User: The target is the flagellar protein FliT from Opitutae: MSASKFSRFLEFLELHENLLHAETQAIAAKHLDTIESLIEAKQENLNFLLEAKEELKSNPRDDQRADELIEKILELQDRNTKSFSKLYQDKALEKKGRGREQLSQDKRLKRAYLG
The starting minibinder is: MTVEELIEILARKGLLEGLDKRALKDVVEVAEEILAEPGLSEEEAIEKGEDEAEWIEKVNDQRNLRHFFGDEPPEQ

Here is the predicted structure of the unmutated complex.
């Protein structure tokens, strides 16, 4: 069985889904440092996905497995955005660790999801 | 220092290349917030601006994830 550029792309998609699941748990647990670290890990993985996608000769959406993973990733990203928005609106972040650095982190995370 | 001066410094460092209009708006807002903080030296303000510009670049792709997979045009 030969390795392929498409198989590498699928591996990065699977990693991205796993990162999004971990992010869901970190948001539910209100672990801001973990959320920030997962955002950074997701960005690194997106860079690899971009490189892998540019090496493909076809639209990855034409493959059923890749299409399903991409849709799952988009759904998880949307759900995590909504979950973070609720955490931010409920201001639970402000009451935990209310130092100036915590408020700065709150704004960095807000920009990551809500802009 | 002024917001324009901080933005110009960040641009000269190459930190604003490739940012779309939404991300550039975020950089302006962050520069305004940094310069509104009391007690920061110019060097401290620049360091914070660099850190925040790098963060904004990182998160911009994630906010545009549908475009990343070719589903929607990028934001202006």
């Amino acid at each position: 069985m030969s390795a392929s550029k498409f198989s590498r792309f699928l591996e990065f998609l699977e990693l991205h889904e796993n990162l999004l699941h971990a992010e869901t748990q970190a948001i539910a647990a209100k672990h801001l440092d973990t959320i920030e670290s997962l955002i950074e890990a997701k960005q690194e993985n997106l860079n690899f996905l971009l490189e892998a996608k540019e090496e493909l000769k076809s639209n990855p959406r034409d493959d059923q497995r890749a299409d399903e993973l991409i849709e799952k990733i988009l759904e998880l990203q949307d759900r995590n955005t909504k979950s973070f928005s609720k955490l931010y609106q409920d201001k639970a972040l402000e009451k935990k660790g209310r130092g100036r650095e915590q408020l700065s982190q709150d704004k960095r995370l807000k920009r990551a999801y809500l802009g | 220092m002024t917001v324009e001066e901080l933005i110009e410094i960040l641009a000269r460092k190459g930190l604003l290349e490739g940012l779309d209009k939404r991300a550039l708006k975020d950089v302006v807002e962050v520069a305004e917030e940094i310069l509104a903080e009391p007690g920061l030296s110019e060097e401290e303000a620049i360091e914070k601006g660099e850190d925040e510009a790098e963060w904004i670049e990182k998160v911009n792709d994630q906010r545009n994830l549908r475009h990343f997979f070719g589903d929607e045009p990028p934001e202006q």
Where do they meet?

Advisor: The binder's third helix lies along a helical surface of the target, which runs from acidic E36 and E40, past polar K42 and Q43, to hydrophobic L46, L49, L50 and L74. The binder's second and third helices also meet the target's basic stretch of K107, R108 and R111. All structures and binding outcomes here are computed rather than measured.

User: What's the binding verdict on W55P in the binder?

Advisor: Very unfavorable: much weaker predicted binding. W55, in the third helix, rests against target E36, I39, E40 and R108 and hydrogen-bonds to the R108 backbone. The variant cannot be placed reliably, probably because proline both removes that broad ring and disrupts the helix.

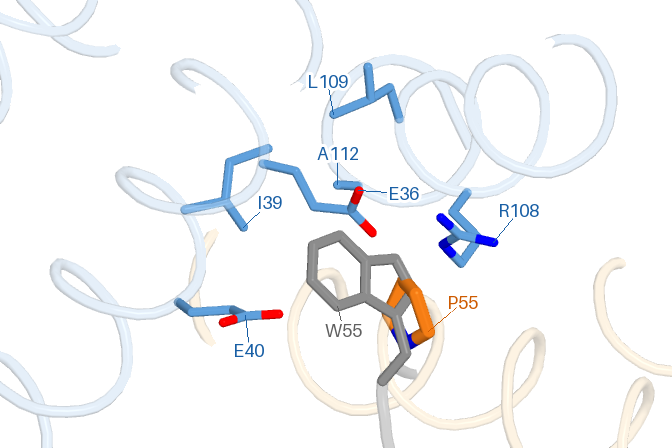
W55P near target E36, I39, E40 and R108, with the old side chain gray, the new one orange and target residues blue. Each close-up shows one of several predicted models, with close polar atoms joined by dashes; the description keeps to bonds found in a majority of the models.

User: Is the interaction likely to be reinforced by E52Y/Q62Y/R66A?

Advisor: No, it is likely badly undermined, with no dependable model of the complex. In the starting design, E52 and R66 form salt bridges with target R108 and D78, while Q62 hydrogen-bonds to target K42 and the I39 backbone. Removing those charges and enlarging position 62 could each contribute.

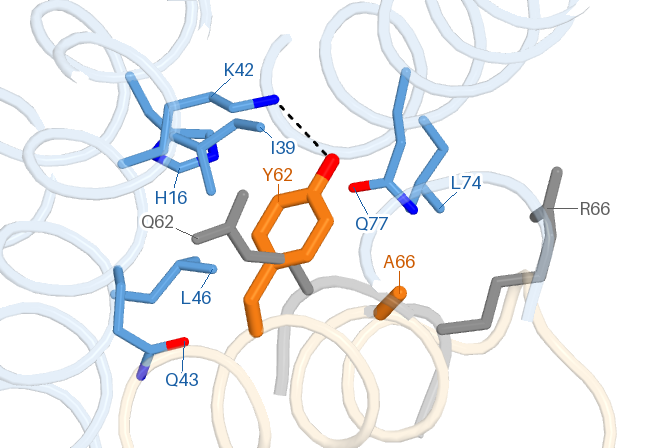
Q62Y and R66A near target I39, K42, L74 and Q77.

User: Does E52L/F69A compromise recognition of the target?

Advisor: Yes, predicted recognition is severely compromised, and the binder's position becomes uncertain. Leucine cannot keep the salt bridge to target R108, and alanine offers little in place of the ring touching target L13 and I70. Either loss could be responsible.

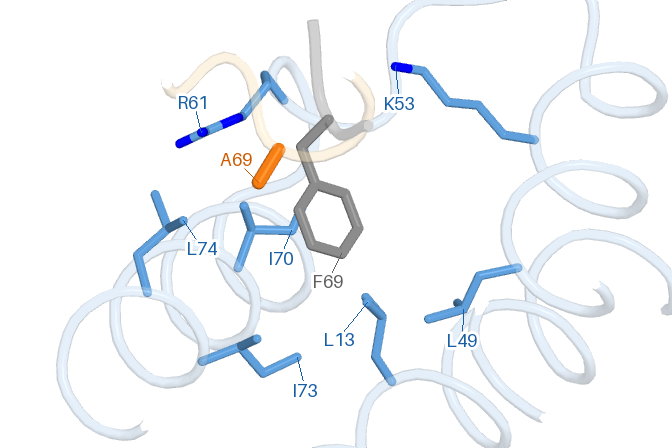
F69A near target L13, L49 and I70.

User: What's the verdict on R63M?

Advisor: Unfavorable: weaker predicted binding. R63, in the third helix, touches target A112 and hydrogen-bonds to the R111 backbone. Methionine's side chain cannot donate that bond, but without a trustworthy model of the variant, the cause stays open.

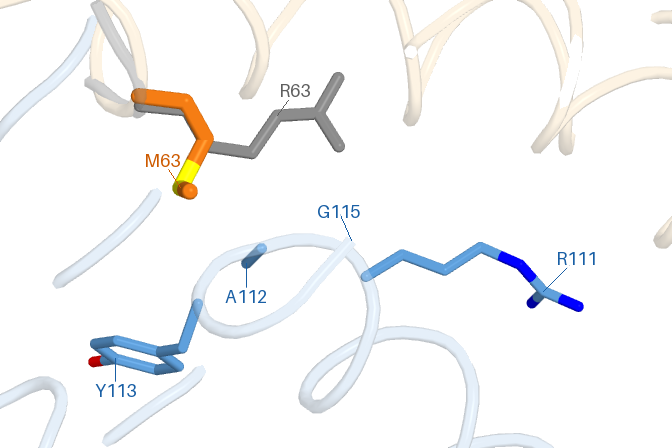
R63M beside target R111, A112, Y113 and G115.

User: Is the interaction likely to be reinforced by F68W?

Advisor: Yes, likely reinforced, and this becomes the working design. F68, late in the third helix, touches target L46, L49 and L50. Tryptophan keeps only L50, while binder Q62 gains a hydrogen bond to target Q43. A larger ring may seat the helix differently, though the contacts do not fully explain the gain.

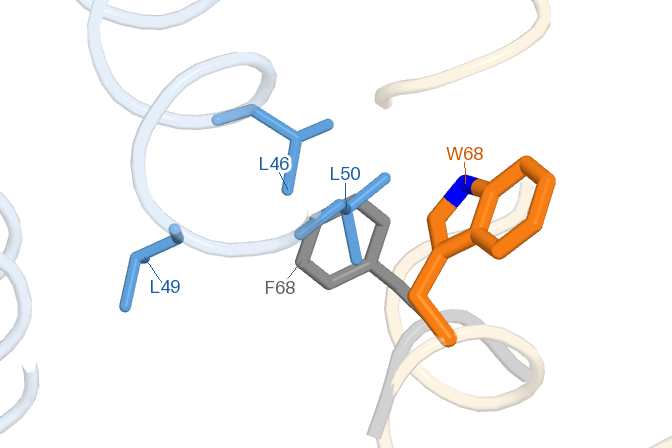
F68W beside target L46, L49 and L50.

User: Does adding E29K compromise recognition?

Advisor: Yes, predicted recognition is compromised, so the change is dropped. E29, in the second helix, only grazes target R111, and lysine finds no stable partner. Binder D26 loses contact with R111, although binder E52 gains a salt bridge to it. A positive charge is plausibly unwelcome beside this arginine.

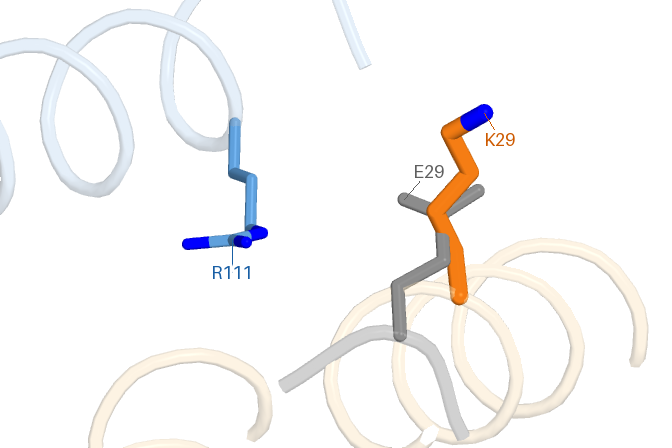
E29K near target R111.

User: What's the verdict on K58V/V59A?

Advisor: Favorable: stronger predicted binding, and both changes join the working design. In the third helix, V58 gives up lysine's salt bridge to target E40 but still touches Q43. A59 meets target R111 as well as A112. Binder D61 and Q62 gain contacts, while V30 and E33 lose some. Smaller side chains may let this helix settle closer, but the pair shares the credit.

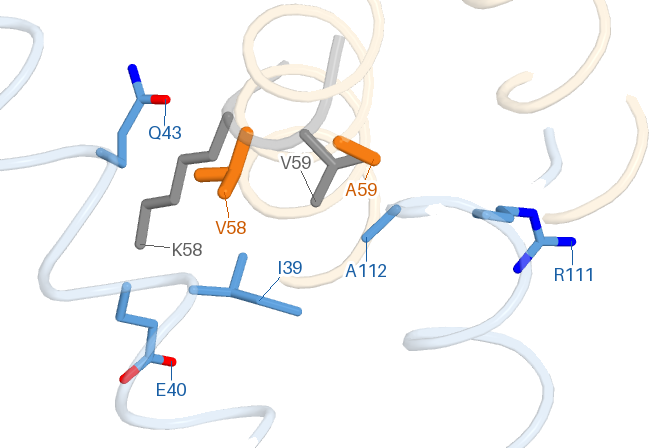
K58V and V59A near target E40, Q43, R111 and A112.

User: Is the interaction likely to be reinforced by D26W/W55F/R66K?

Advisor: No, it is likely greatly undermined, and no convincing arrangement emerges. Tryptophan replaces an acid beside target R111. Phenylalanine lacks the ring NH that could bond to the target's R108 backbone, and lysine may pair differently with target D78. These effects cannot be separated.

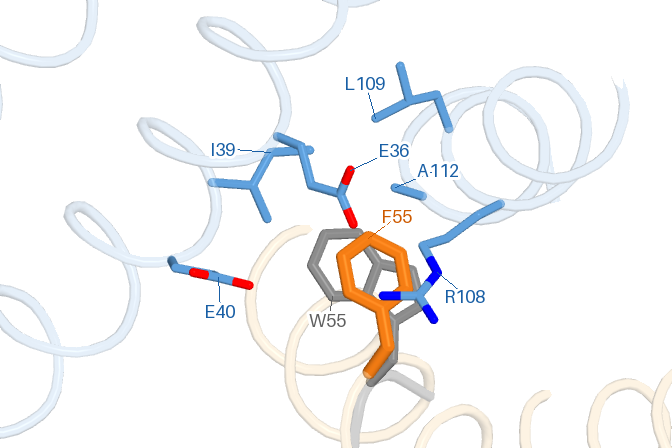
W55F near target E36, I39, E40 and R108.

User: Does F69L compromise recognition?

Advisor: No, predicted recognition improves, and L69 enters the working design. At the end of the third helix, phenylalanine touches target L13, L49 and I70, whereas leucine touches L46 and L49. Binder D71 switches its salt bridge from target R61 to K53 and is no longer close to target E71. Leucine may fit this patch better, and easing that repulsion may help.

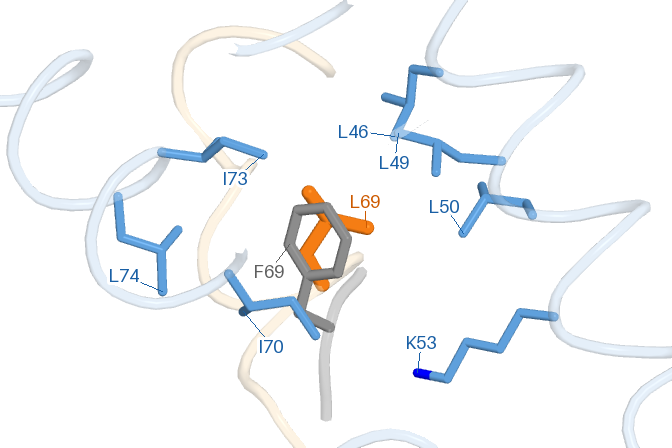
F69L near target L46, L49, K53 and I70.

User: What's the verdict on E29Y/E52Q/R63N?

Advisor: Very unfavorable: much weaker predicted binding, with no reliable placement. In the working design, E29 and E52 form salt bridges with target R111 and R108, and both become neutral here. Asparagine is also probably too short to match R63's reach to target Y113 and G115. No single change can be blamed.

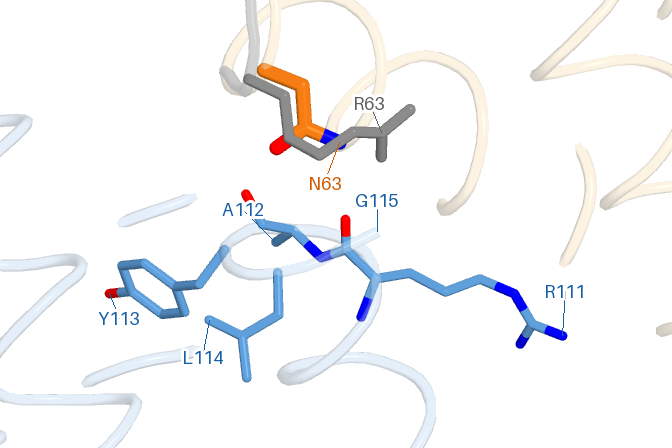
R63N near target R111, A112, Y113 and G115, with the variant overlaid on the earlier design's pose.

User: Is the interaction likely to be reinforced by L65R?

Advisor: No, it is likely badly undermined. L65, in the third helix, nestles against target L46, L74 and Q77. The variant's position is unresolved, but forcing a long, charged side chain into this largely hydrophobic spot is probably costly.

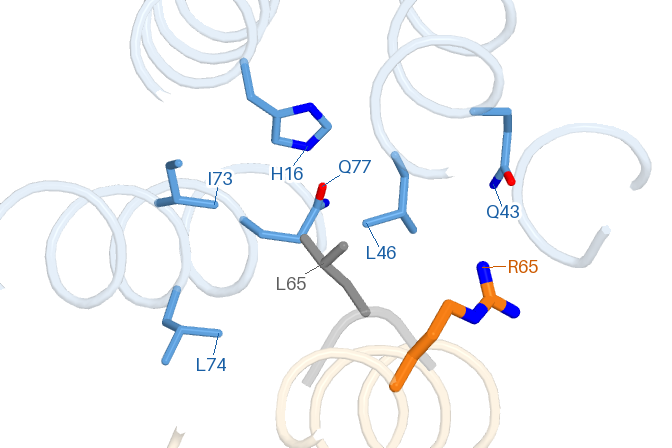
L65R near target L46, L74 and Q77.

User: Does R63L/E72K compromise recognition?

Advisor: No, predicted recognition is essentially unaffected, and the working design stays. L63 loses the hydrogen bond to the target's R111 backbone but keeps A112, Y113 and G115. K72, in the binder's tail, reaches target E71, which E72 does not, while binder L69 shifts to target I70. The bond from position 63 thus seems dispensable here, although K72 may compensate.

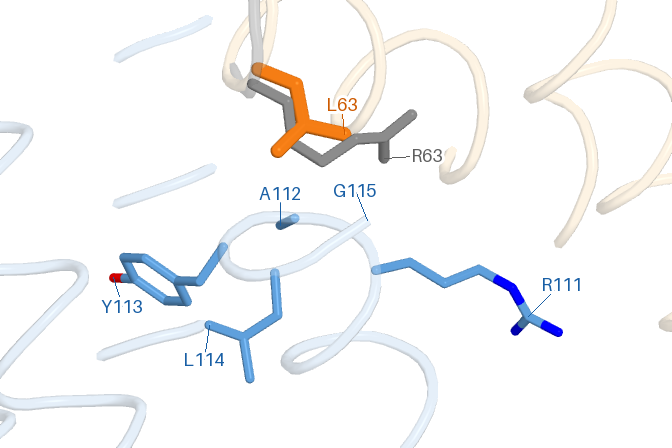
R63L beside target R111, A112, Y113 and G115.

User: What's the verdict on L65S/L69F/P74W?

Advisor: Very unfavorable: much weaker predicted binding and an uncertain complex. Serine offers little to target L46 and L74, and L69F undoes a helpful change beside target L49. P74, in the tail, has no lasting contact to lose. Losing the leucines is a plausible cause, though not an isolated one.

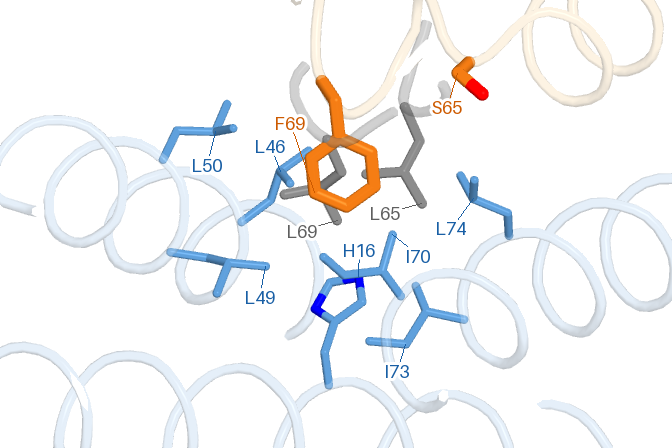
L65S and L69F near target L46, L49, I70 and L74.

User: Is the interaction likely to be reinforced by E29D/E33Q?

Advisor: No, it is likely severely undermined, and the binder cannot be positioned with confidence. These second-helix glutamates form salt bridges with target R111 and K107, respectively. Aspartate keeps the charge but shortens the reach, while glutamine keeps the length but loses the charge. Either could matter.

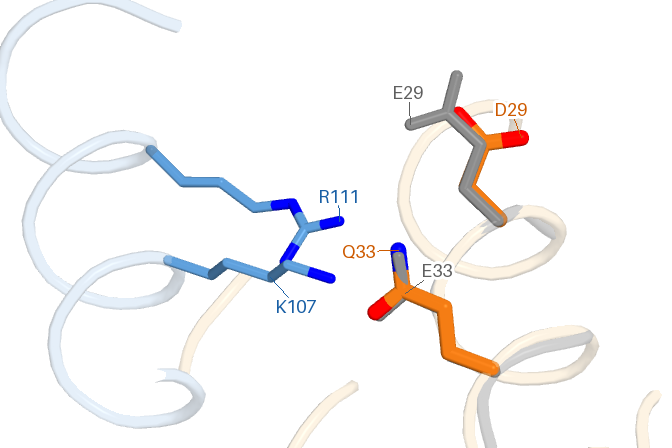
E29D and E33Q near target R111 and K107, with the variant overlaid on the earlier design's pose.

User: Does A59V compromise recognition?

Advisor: Yes, predicted recognition is severely compromised. Valine still touches target R111 and A112, but binder R63 loses its bond to the R111 backbone and its contacts with target Y113 and G115. Binder R66 also ends up near the like-charged target R61. The extra bulk probably holds the target's end away, which suggests alanine contributes to the gain from K58V/V59A.

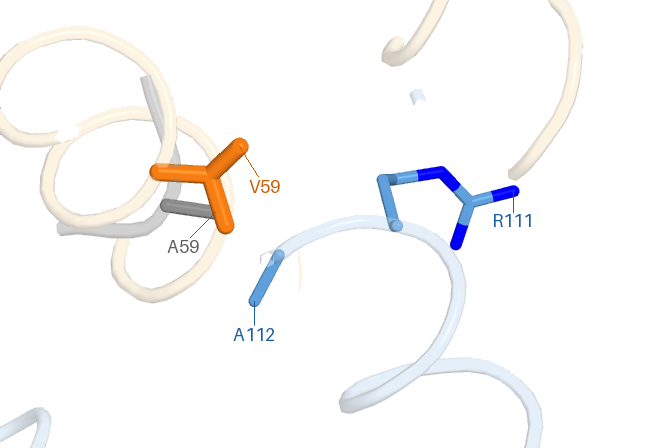
A59V beside target R111 and A112.

User: What's the verdict on D20N/R22K/N60D?

Advisor: Favorable: stronger predicted binding, and all three join the working design. In the second helix, R22 only brushes target L114 and G115, whereas K22 rests against G115. Loop position 20 and third-helix position 60 have no persistent target contact before or after. The contacts say little about why this combination helps.

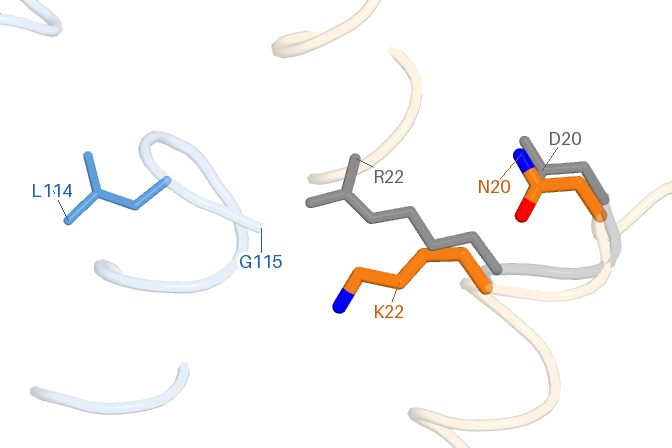
D20N and R22K, shown with target L114 and G115.

User: Is the interaction likely to be reinforced by W55F/A59L/L69F?

Advisor: No, it is likely greatly undermined, leaving no credible placement. Position 55 loses its hydrogen-bond donor by target R108, position 59 grows against target R111 and A112, and position 69 regains a ring by target L49. The last two go against what single changes favor, so the cost of W55F itself remains unknown.

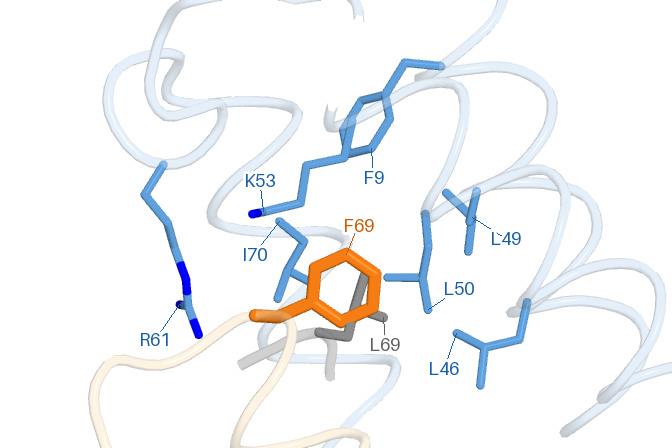
L69F near target L46, L49, L50 and I70.

User: Does K22I/V58K/E75F compromise recognition?

Advisor: Yes, predicted recognition is compromised, and the working design stays. I22 loses the contact with target G115. K58 touches target Q43, as valine does, without recovering the salt bridge to E40. Position 75, in the tail, has no steady partner either way. The lost G115 contact may matter, but is not tested alone.

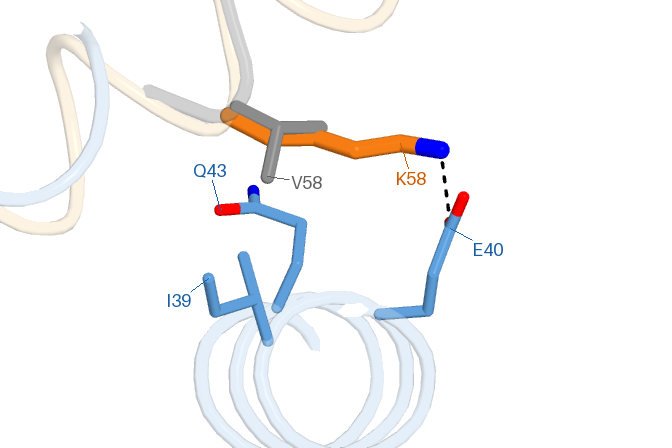
V58K near target I39, E40 and Q43.

User: Which design is best overall, and what does this target want?

Advisor: The best carries D20N/R22K/K58V/V59A/N60D/F68W/F69L. Its modelled interface is confident, and its predicted binding is far better than the starting design's.

Its sequence is: MTVEELIEILARKGLLEGLNKKALKDVVEVAEEILAEPGLSEEEAIEKGEDEAEWIEVADDQRNLRHWLGDEPPEQ

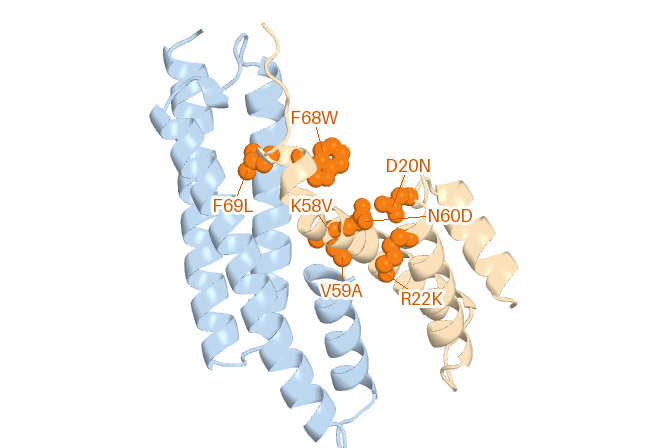
The final complex, with the target pale blue, the binder pale orange and side chains that differ from the start as orange spheres.

The predictions favor a third helix with tryptophan at 55 between target I39 and R108, small alanine at 59 against target R111 and A112, and leucine at 65 against target L46 and L74. Further along, tryptophan at 68 and leucine at 69 suit target L50 and L49 better than phenylalanine does.

Around that core, they favor keeping binder E29, E33 and E52 opposite target R111, K107 and R108, along with Q62 by target K42 and R66 by target D78, though most of this evidence comes from combined changes. Position 63 suits arginine, and tolerates leucine alongside K72, while methionine fares worse.

The changes they argue against most directly are proline at 55, added bulk at 59, arginine at 65 and a positive charge at 29.